Side-chain swaps in a minibinder against a PadR-domain protein

The target was the transcription regulator PadR N-terminal domain-containing protein.

Target sequence: MQIFKSLSKYERKLIKGLMRSFSNIMILWLINKKRMHGYEIMTALSNSNPYENKMPSSSKIYPVLHDLESNGLIKGSWEHQGKRKVKYYVMTDEGRNFILSFKKLSEHVKKDHANIWTEFQEYMGSV

Starting binder sequence: MSRRGRREEELRRARRRVYAIADDILRNGSLEGMMQLPFFSLDEVNAFLEALMDRLGLNPSEARRLMIAIPAEGFVKFSQRIQEEELQ

Backbone model:
């Protein structure tokens, strides 16, 4: 029996949403560093993987790029590389503003000292 | 090696990788380990849940709660890394 399918519909939705949010910010951050096409993004994610060089599936990457572009955070343009046409992505002003806002939010979370993981660990250790 | 044999070997290799990721997350809170989760296939998600159950002695309900908490922690840790880079 597949354990993931034994999750409730809401639990699967929540997990998928968290995973999508996490991948969105990682990919946006990569593009903030320099303009990139999809293959460069997959390569960068593969190179940061200390467990085994594994290229993430294009089915995990291109929907994120579509969402970021359709929401105005990145902008794509087609360029020729020899006989192939490749879409490059650059950060927009809205994308830069989003990263700055996200950075300010994480500063507030850090100051709060509230950490659900720390609270869980303290609870488990106190009994 | 046959197609079934190659597929079975690939599944075993993926499972070992996922267990190593889970071990690093559970032992050290590894951000690099947490960063792999959004790119897991369904098979890798299932292996990760199995690793949580095996390593912590959890039932499926308890493992499912950690599957919510772990990517949330990864998101927070990644946000902190972004902040640290801007200070350099």

Every structure here was computed, and every statement about binding is a prediction from a modeled interface, not a measurement.

1. The first design made two swaps in the starting binder, R13N in helix 1 and E85Y in the C-terminal tail. Predicted binding stayed about the same. R13 had rested against target E52 and E85 against target W29, and neither replacement kept a steady partner. Those contacts therefore seemed dispensable, and the starting sequence remained the baseline, the best design so far and the parent of the next.

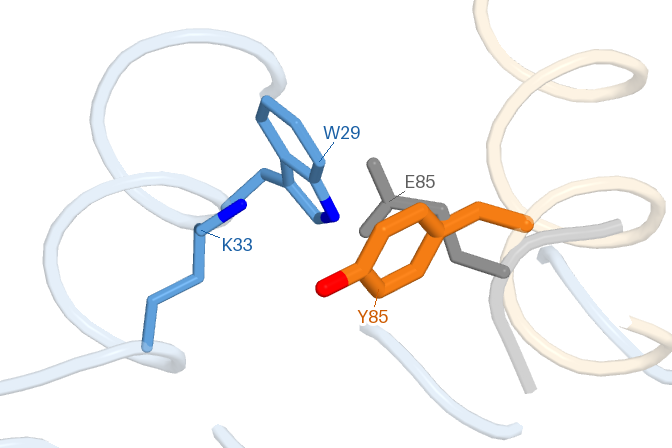
E85Y beside target W29 and K33, with the old side chain in gray, the new one in orange and target residues in blue. Dashes in these pictures mark polar contacts in a single prediction; a bond that most other predictions lack is treated as absent in the text.

2. Q83A, near the end of binder helix 4, gave a better predicted binder. The glutamine had hydrogen-bonded to target S106 and lain against target E107, whereas alanine only grazed target K103 and S106. The contacts did not explain the gain, although alanine's preference for helices may have contributed. Q83A was carried forward into the baseline.

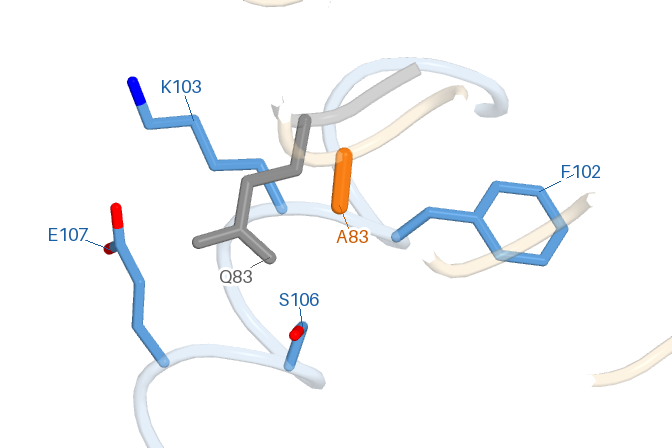
Q83A with target F102, K103, S106 and E107.

3. Swapping the proline within binder helix 4 for leucine, P71L, left predicted affinity essentially unchanged. Proline had touched target M19, and leucine extended that reach to target I15 and L18. Meanwhile, binder L37 lost target M19 and binder P38 lost target M26, so gains and losses in nonpolar packing may have canceled. The baseline stayed as it was.

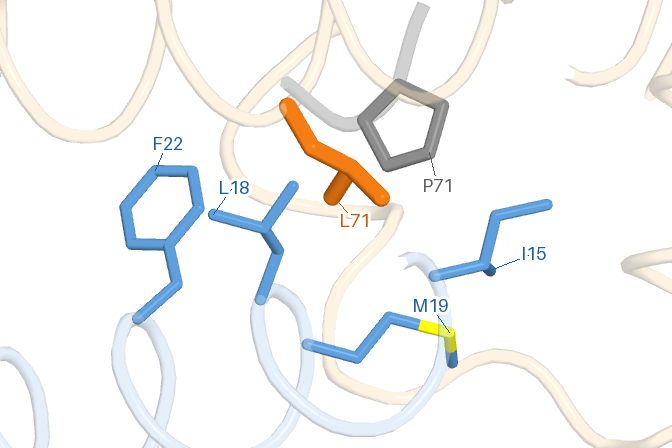
P71L among target I15, L18, M19 and F22.

4. This design paired L42N in binder helix 3 with A72Y in helix 4, and the predicted effect was negative. The polar asparagine gave up leucine's contact with target F4. Tyrosine settled against target L18, which alanine had only brushed. Either lost nonpolar packing or the added bulk could have been responsible, and neither swap was kept.

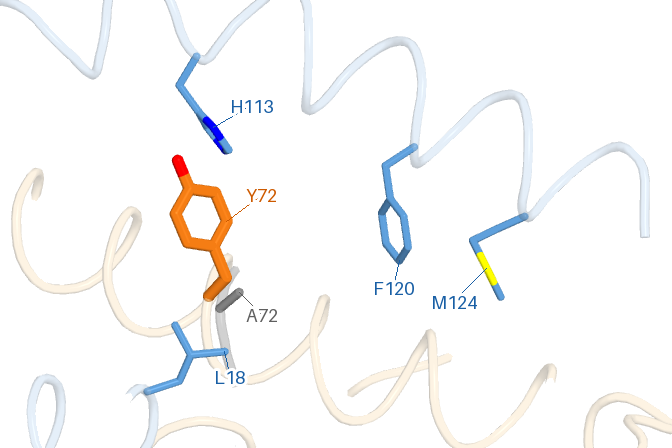
A72Y near target L18, H113, F120 and M124.

5. With I21M in binder helix 1, predicted binding was weaker. Methionine still met target Y51, as isoleucine had, but that tyrosine lost its hydrogen bond to the backbone of binder G33 and its packing with binder Q36. The stiffer, branched isoleucine may have held the ring in a better position for these other partners, and it stayed in the baseline.

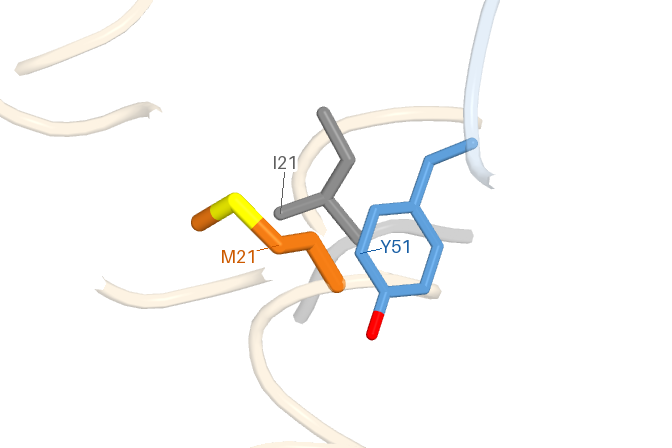
I21M next to target Y51.

6. I68Y and A83L, both in binder helix 4, were predicted to destabilize the complex severely. In the baseline, I68 lay against target L14 and I15, while A83 only skimmed target K103 and S106. The variant could not be placed reliably on the target, so its new contacts were unknown. Crowding by the tyrosine was one possible cause, but its effect could not be separated from the leucine's. Both were dropped.

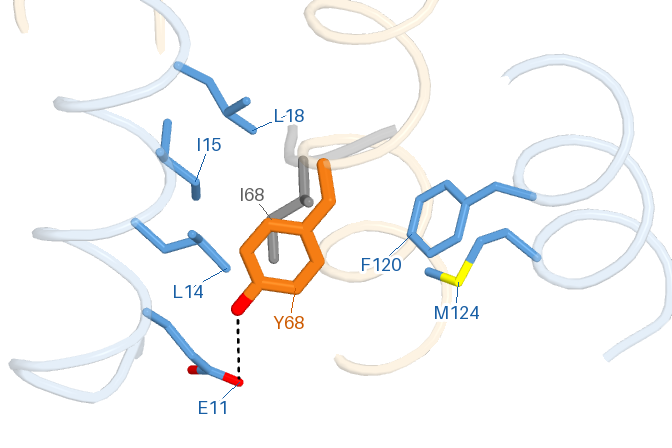
I68Y with target E11, L14, I15, L18, F120 and M124.

7. The same binder positions were changed to give I68W and A83E, and predicted affinity decreased sharply. Tryptophan kept target L14 but lost I15, while glutamate lay against target K103 and hydrogen-bonded to S106. Together with design 6, this suggested that a large aromatic ring fitted the aliphatic patch at position 68 poorly. However, both designs also removed the favorable A83, so the blame remained uncertain. The baseline was retained.

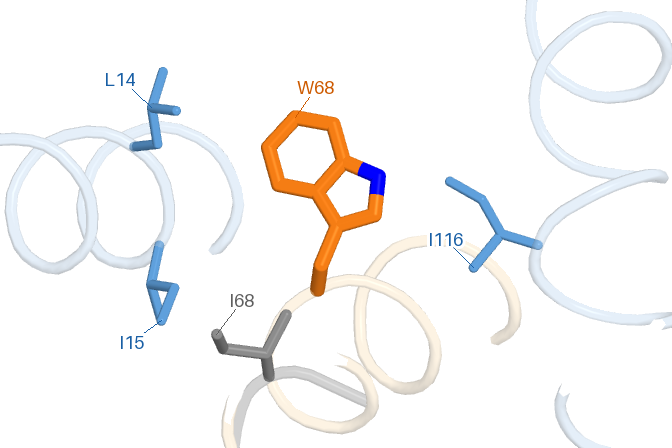
I68W beside target L14, I15 and I116.

8. Combining L37D in binder helix 2 with E86Q in the tail produced a far poorer predicted binder. L37 had contacted target M19, whereas E86 had no consistent partner in the baseline. No trustworthy arrangement of the new complex emerged. Placing a charge against a nonpolar methionine seemed the likelier problem, because a carboxylate is costly to strip of water, but neither swap was tested alone or kept.

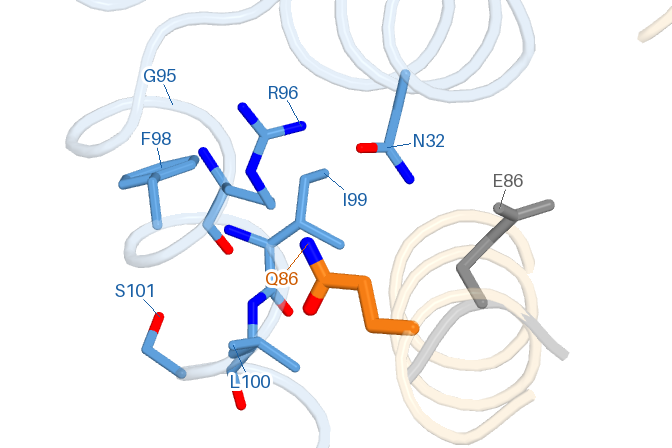
E86Q, with the variant laid onto the earlier design's pose, near target residues including N32, R96, I99 and L100.

9. F75V in binder helix 4 had little predicted effect. The phenylalanine had spanned target S21, F22 and I25, while valine reached only F22. Nearby, binder I82 picked up target F102. A smaller nonpolar side chain appeared sufficient at position 75, but it offered no clear advantage and was not adopted.

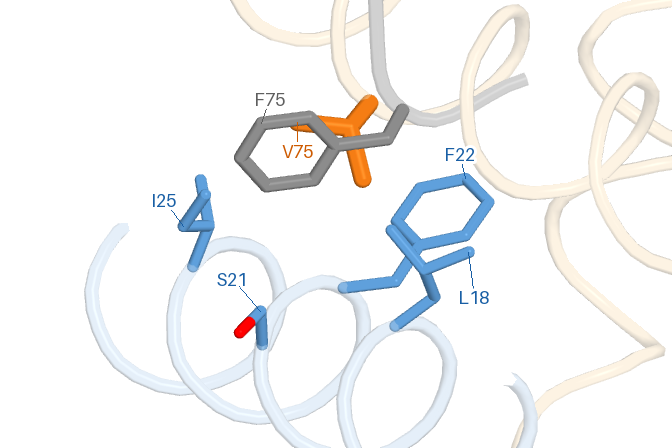
F75V with target L18, S21, F22 and I25.

10. The swap L87V in the binder's tail was predicted neither to stabilize nor to destabilize the complex. Leucine had lain across target I99, L100 and K103, and valine held none of them steadily. Chain ends are often mobile, which may be why these contacts counted for so little. The baseline kept its leucine.

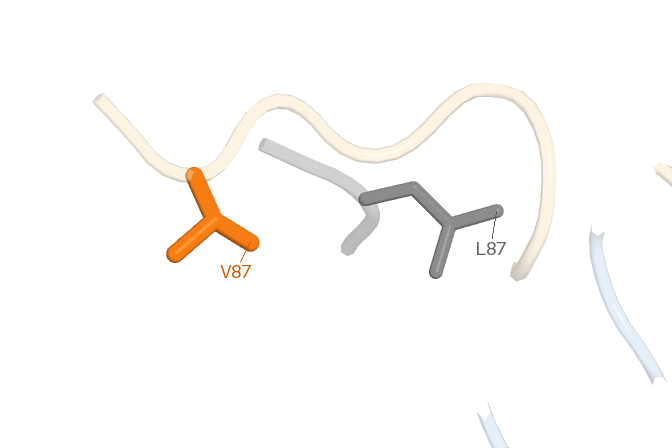
L87V, with the old binder laid onto the new pose and no target residue close enough to be drawn.

11. G33A added a methyl group to binder helix 2, and predicted affinity held level. Glycine had made a backbone hydrogen bond to target Y51; alanine leaned against that tyrosine instead. Binder S30 also lost its hydrogen bond to Y51, while binder Q36 gained one to target N49. The exchange seemed roughly even, and the swap was not carried forward.

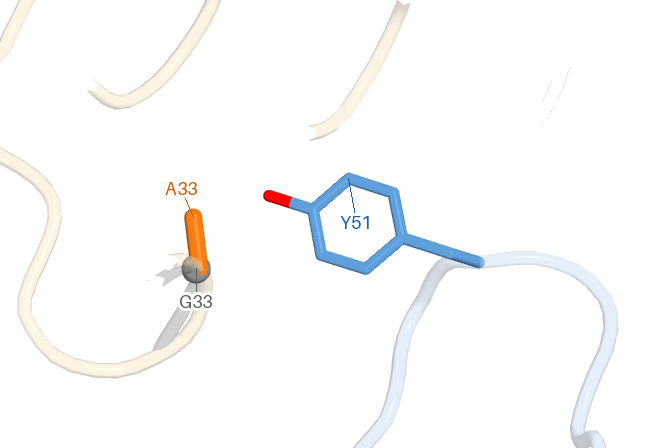
G33A next to target Y51.

12. When L42M in binder helix 3 was joined by G74I in helix 4, predicted binding was much weaker. L42 had rested on target F4, and G74 had made glancing contact with target F22. The new complex was too uncertain for its contacts to be read. Glycine may have allowed a close approach that isoleucine blocked, although the methionine could also have contributed. The pair was discarded.

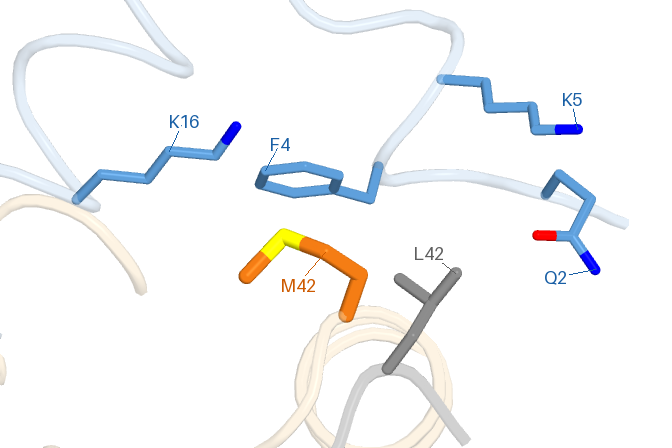
L42M near target Q2, F4, K5 and K16.

13. L66F in binder helix 4 gave a comparable predicted binder. Leucine had only just reached target V127, and phenylalanine found no lasting contact. The position appeared to lie at the rim of the interface, where a larger side chain buried little extra target surface. The baseline did not change.

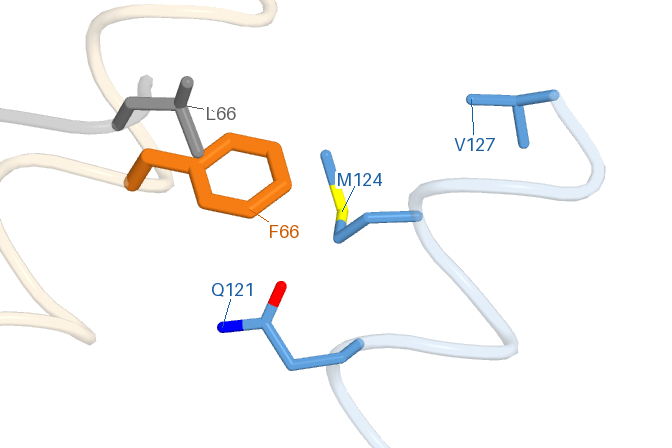
L66F with target Q121, M124 and V127.

14. Two swaps in binder helix 2, M34W and Q36T, decreased predicted affinity. Tryptophan only brushed target F22, as methionine had, while the shorter threonine kept target N49 but lost Y51. Neighboring binder residues M35 and P38 lost target F22 and M19, respectively. New contacts near the target's N-terminus apparently did not compensate for the disturbance around helix 2. Neither swap could be singled out, and both were set aside.

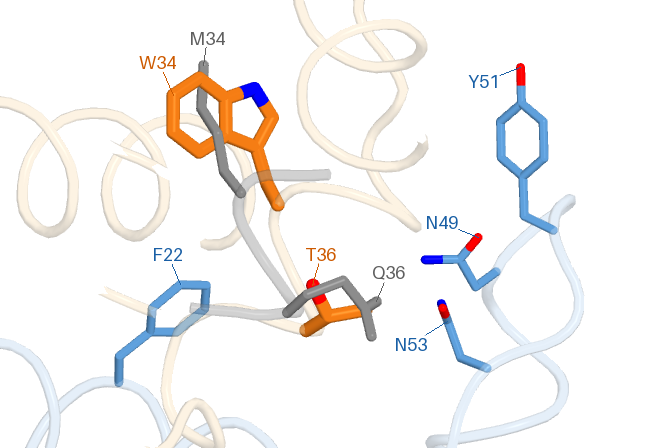
Q36T and M34W with target F22, N49, Y51 and N53.

15. For L42S in binder helix 3 together with E86L in the tail, the predicted effect was neutral. Serine retained only a trace of leucine's contact with target F4. At position 86, leucine replaced an unengaged glutamate and nestled against target W29, I99 and L100. A loss at one site may have balanced a gain at the other, or both may have mattered little. Neither entered the baseline.

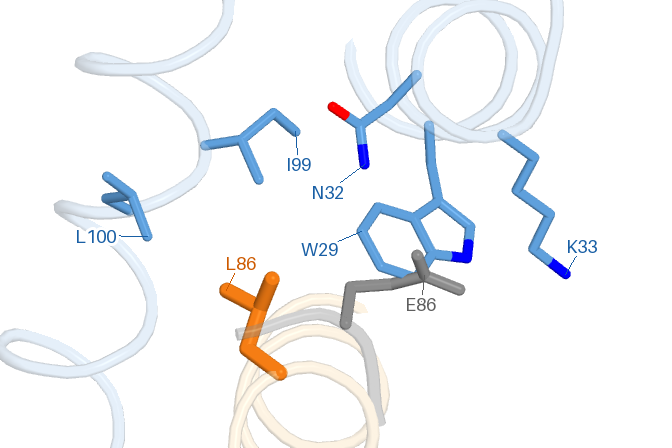
E86L among target W29, N32, K33, I99 and L100.

16. E32F and L37V, both in binder helix 2, had a strongly negative predicted effect. E32 had sat against target P50 and L37 against target M19, but the variant had no dependable placement to compare with these. As in design 8, replacing L37 accompanied a large loss. Since valine is also nonpolar, leucine's length or helix preference might have mattered, though each design carried a second swap. Both original residues stayed.

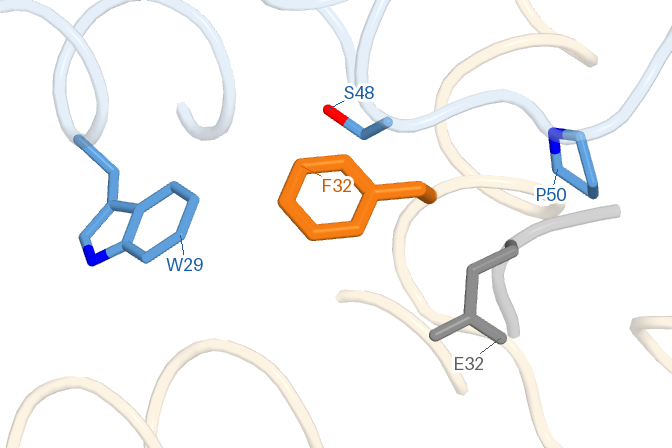
E32F near target W29, S48 and P50.

17. M35Q in binder helix 2 was combined with L66F in helix 4, and predicted binding hardly moved. Glutamine, similar in length to methionine, preserved the contacts with target F22 and M26, suggesting that reach mattered more there than polarity. Position 66 traded a faint contact with target V127 for a firmer one with M124, without evident benefit. The baseline again stood.

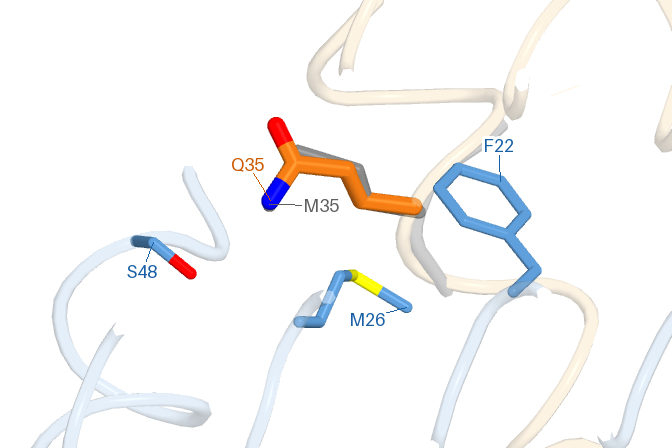
M35Q beside target F22, M26 and S48.

18. R64A and P71L, both in binder helix 4, were predicted to stabilize the complex greatly. Arginine had contacted target L7; alanine fitted against both L7 and E11, and binder S61 gained a hydrogen bond to target E11. Leucine again extended proline's contact with target M19 to I15 and L18. Because P71L alone had been neutral on this baseline, R64A made the difference, either by itself or in cooperation with the leucine. Removing the long arginine may have let the helix seat more snugly. Both swaps joined Q83A in the baseline.

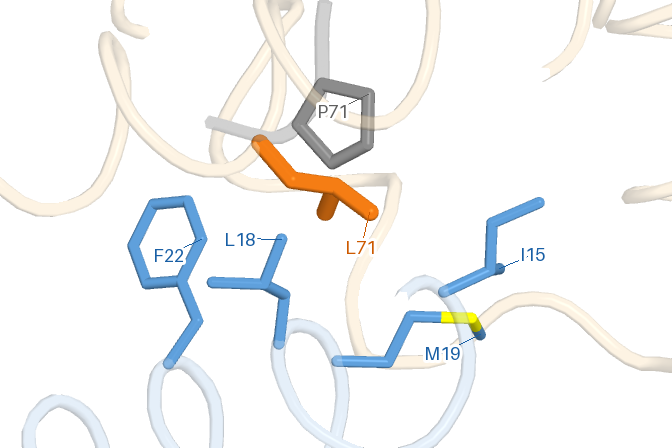
P71L with target I15, L18, M19 and F22.

19. With F75I and S79I, a turn apart in binder helix 4, predicted affinity increased. I75 kept phenylalanine's contact with target F22 but lost I25. Serine had only skirted target F102 and S106, whereas I79 pressed against the F102 ring. Farther away, binder R13 gained a salt bridge with target E52. Given the neutral F75V, new nonpolar packing at position 79 was a plausible source of the gain, but neither swap was isolated. Both were carried forward.

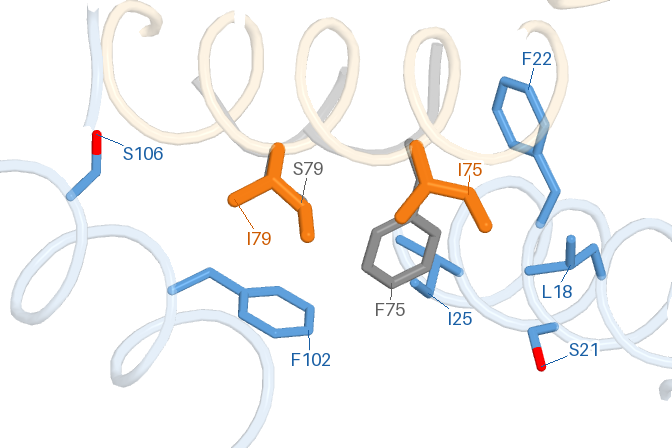
F75I and S79I with target L18, S21, F22, I25, F102 and S106.

Design 19 was the best overall and a far better predicted binder than the start. It carried R64A, P71L, F75I, S79I and Q83A, all in helix 4.

Final binder sequence: MSRRGRREEELRRARRRVYAIADDILRNGSLEGMMQLPFFSLDEVNAFLEALMDRLGLNPSEAARLMIAILAEGIVKFIQRIAEEELQ

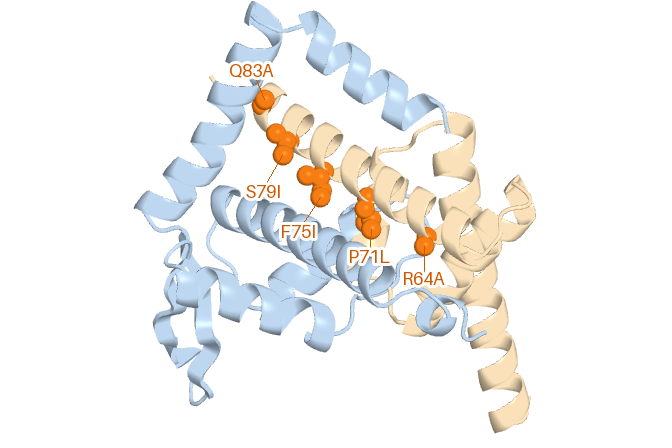
The whole final complex, with the target in pale blue, the binder in pale orange and side chains that differ from the start as orange spheres.

Against this target, the predictions favored a closely fitting nonpolar face on binder helix 4. Medium-sized aliphatic residues, I68 and L71, covered the patch formed by target L14, I15, L18 and M19. Binder I75, F78, I79 and I82 continued that face across target F22, W29 and F102. Alanine was preferred to the starting residue at position 83 and, alongside L71, at position 64.

The favored design also surrounded target Y51 with binder I21, where isoleucine outperformed methionine, and with hydrogen bonds from binder D24, S30 and the G33 backbone. Binder P38 and F39 covered the region around target S23, while nonpolar residues of helix 3 met target I3 and F4. Most of these positions were never varied, so their importance was inferred from the modeled structure alone.

The predictions argued against large aromatic rings at binder position 68, bulk at 74, and shorter or charged replacements for L37, although each warning came from paired swaps. Changes at position 66 or in the tail brought no clear predicted gain. Overall, the predictions favored side chains sized to fit the target's nonpolar surface while leaving their neighbors' packing largely intact.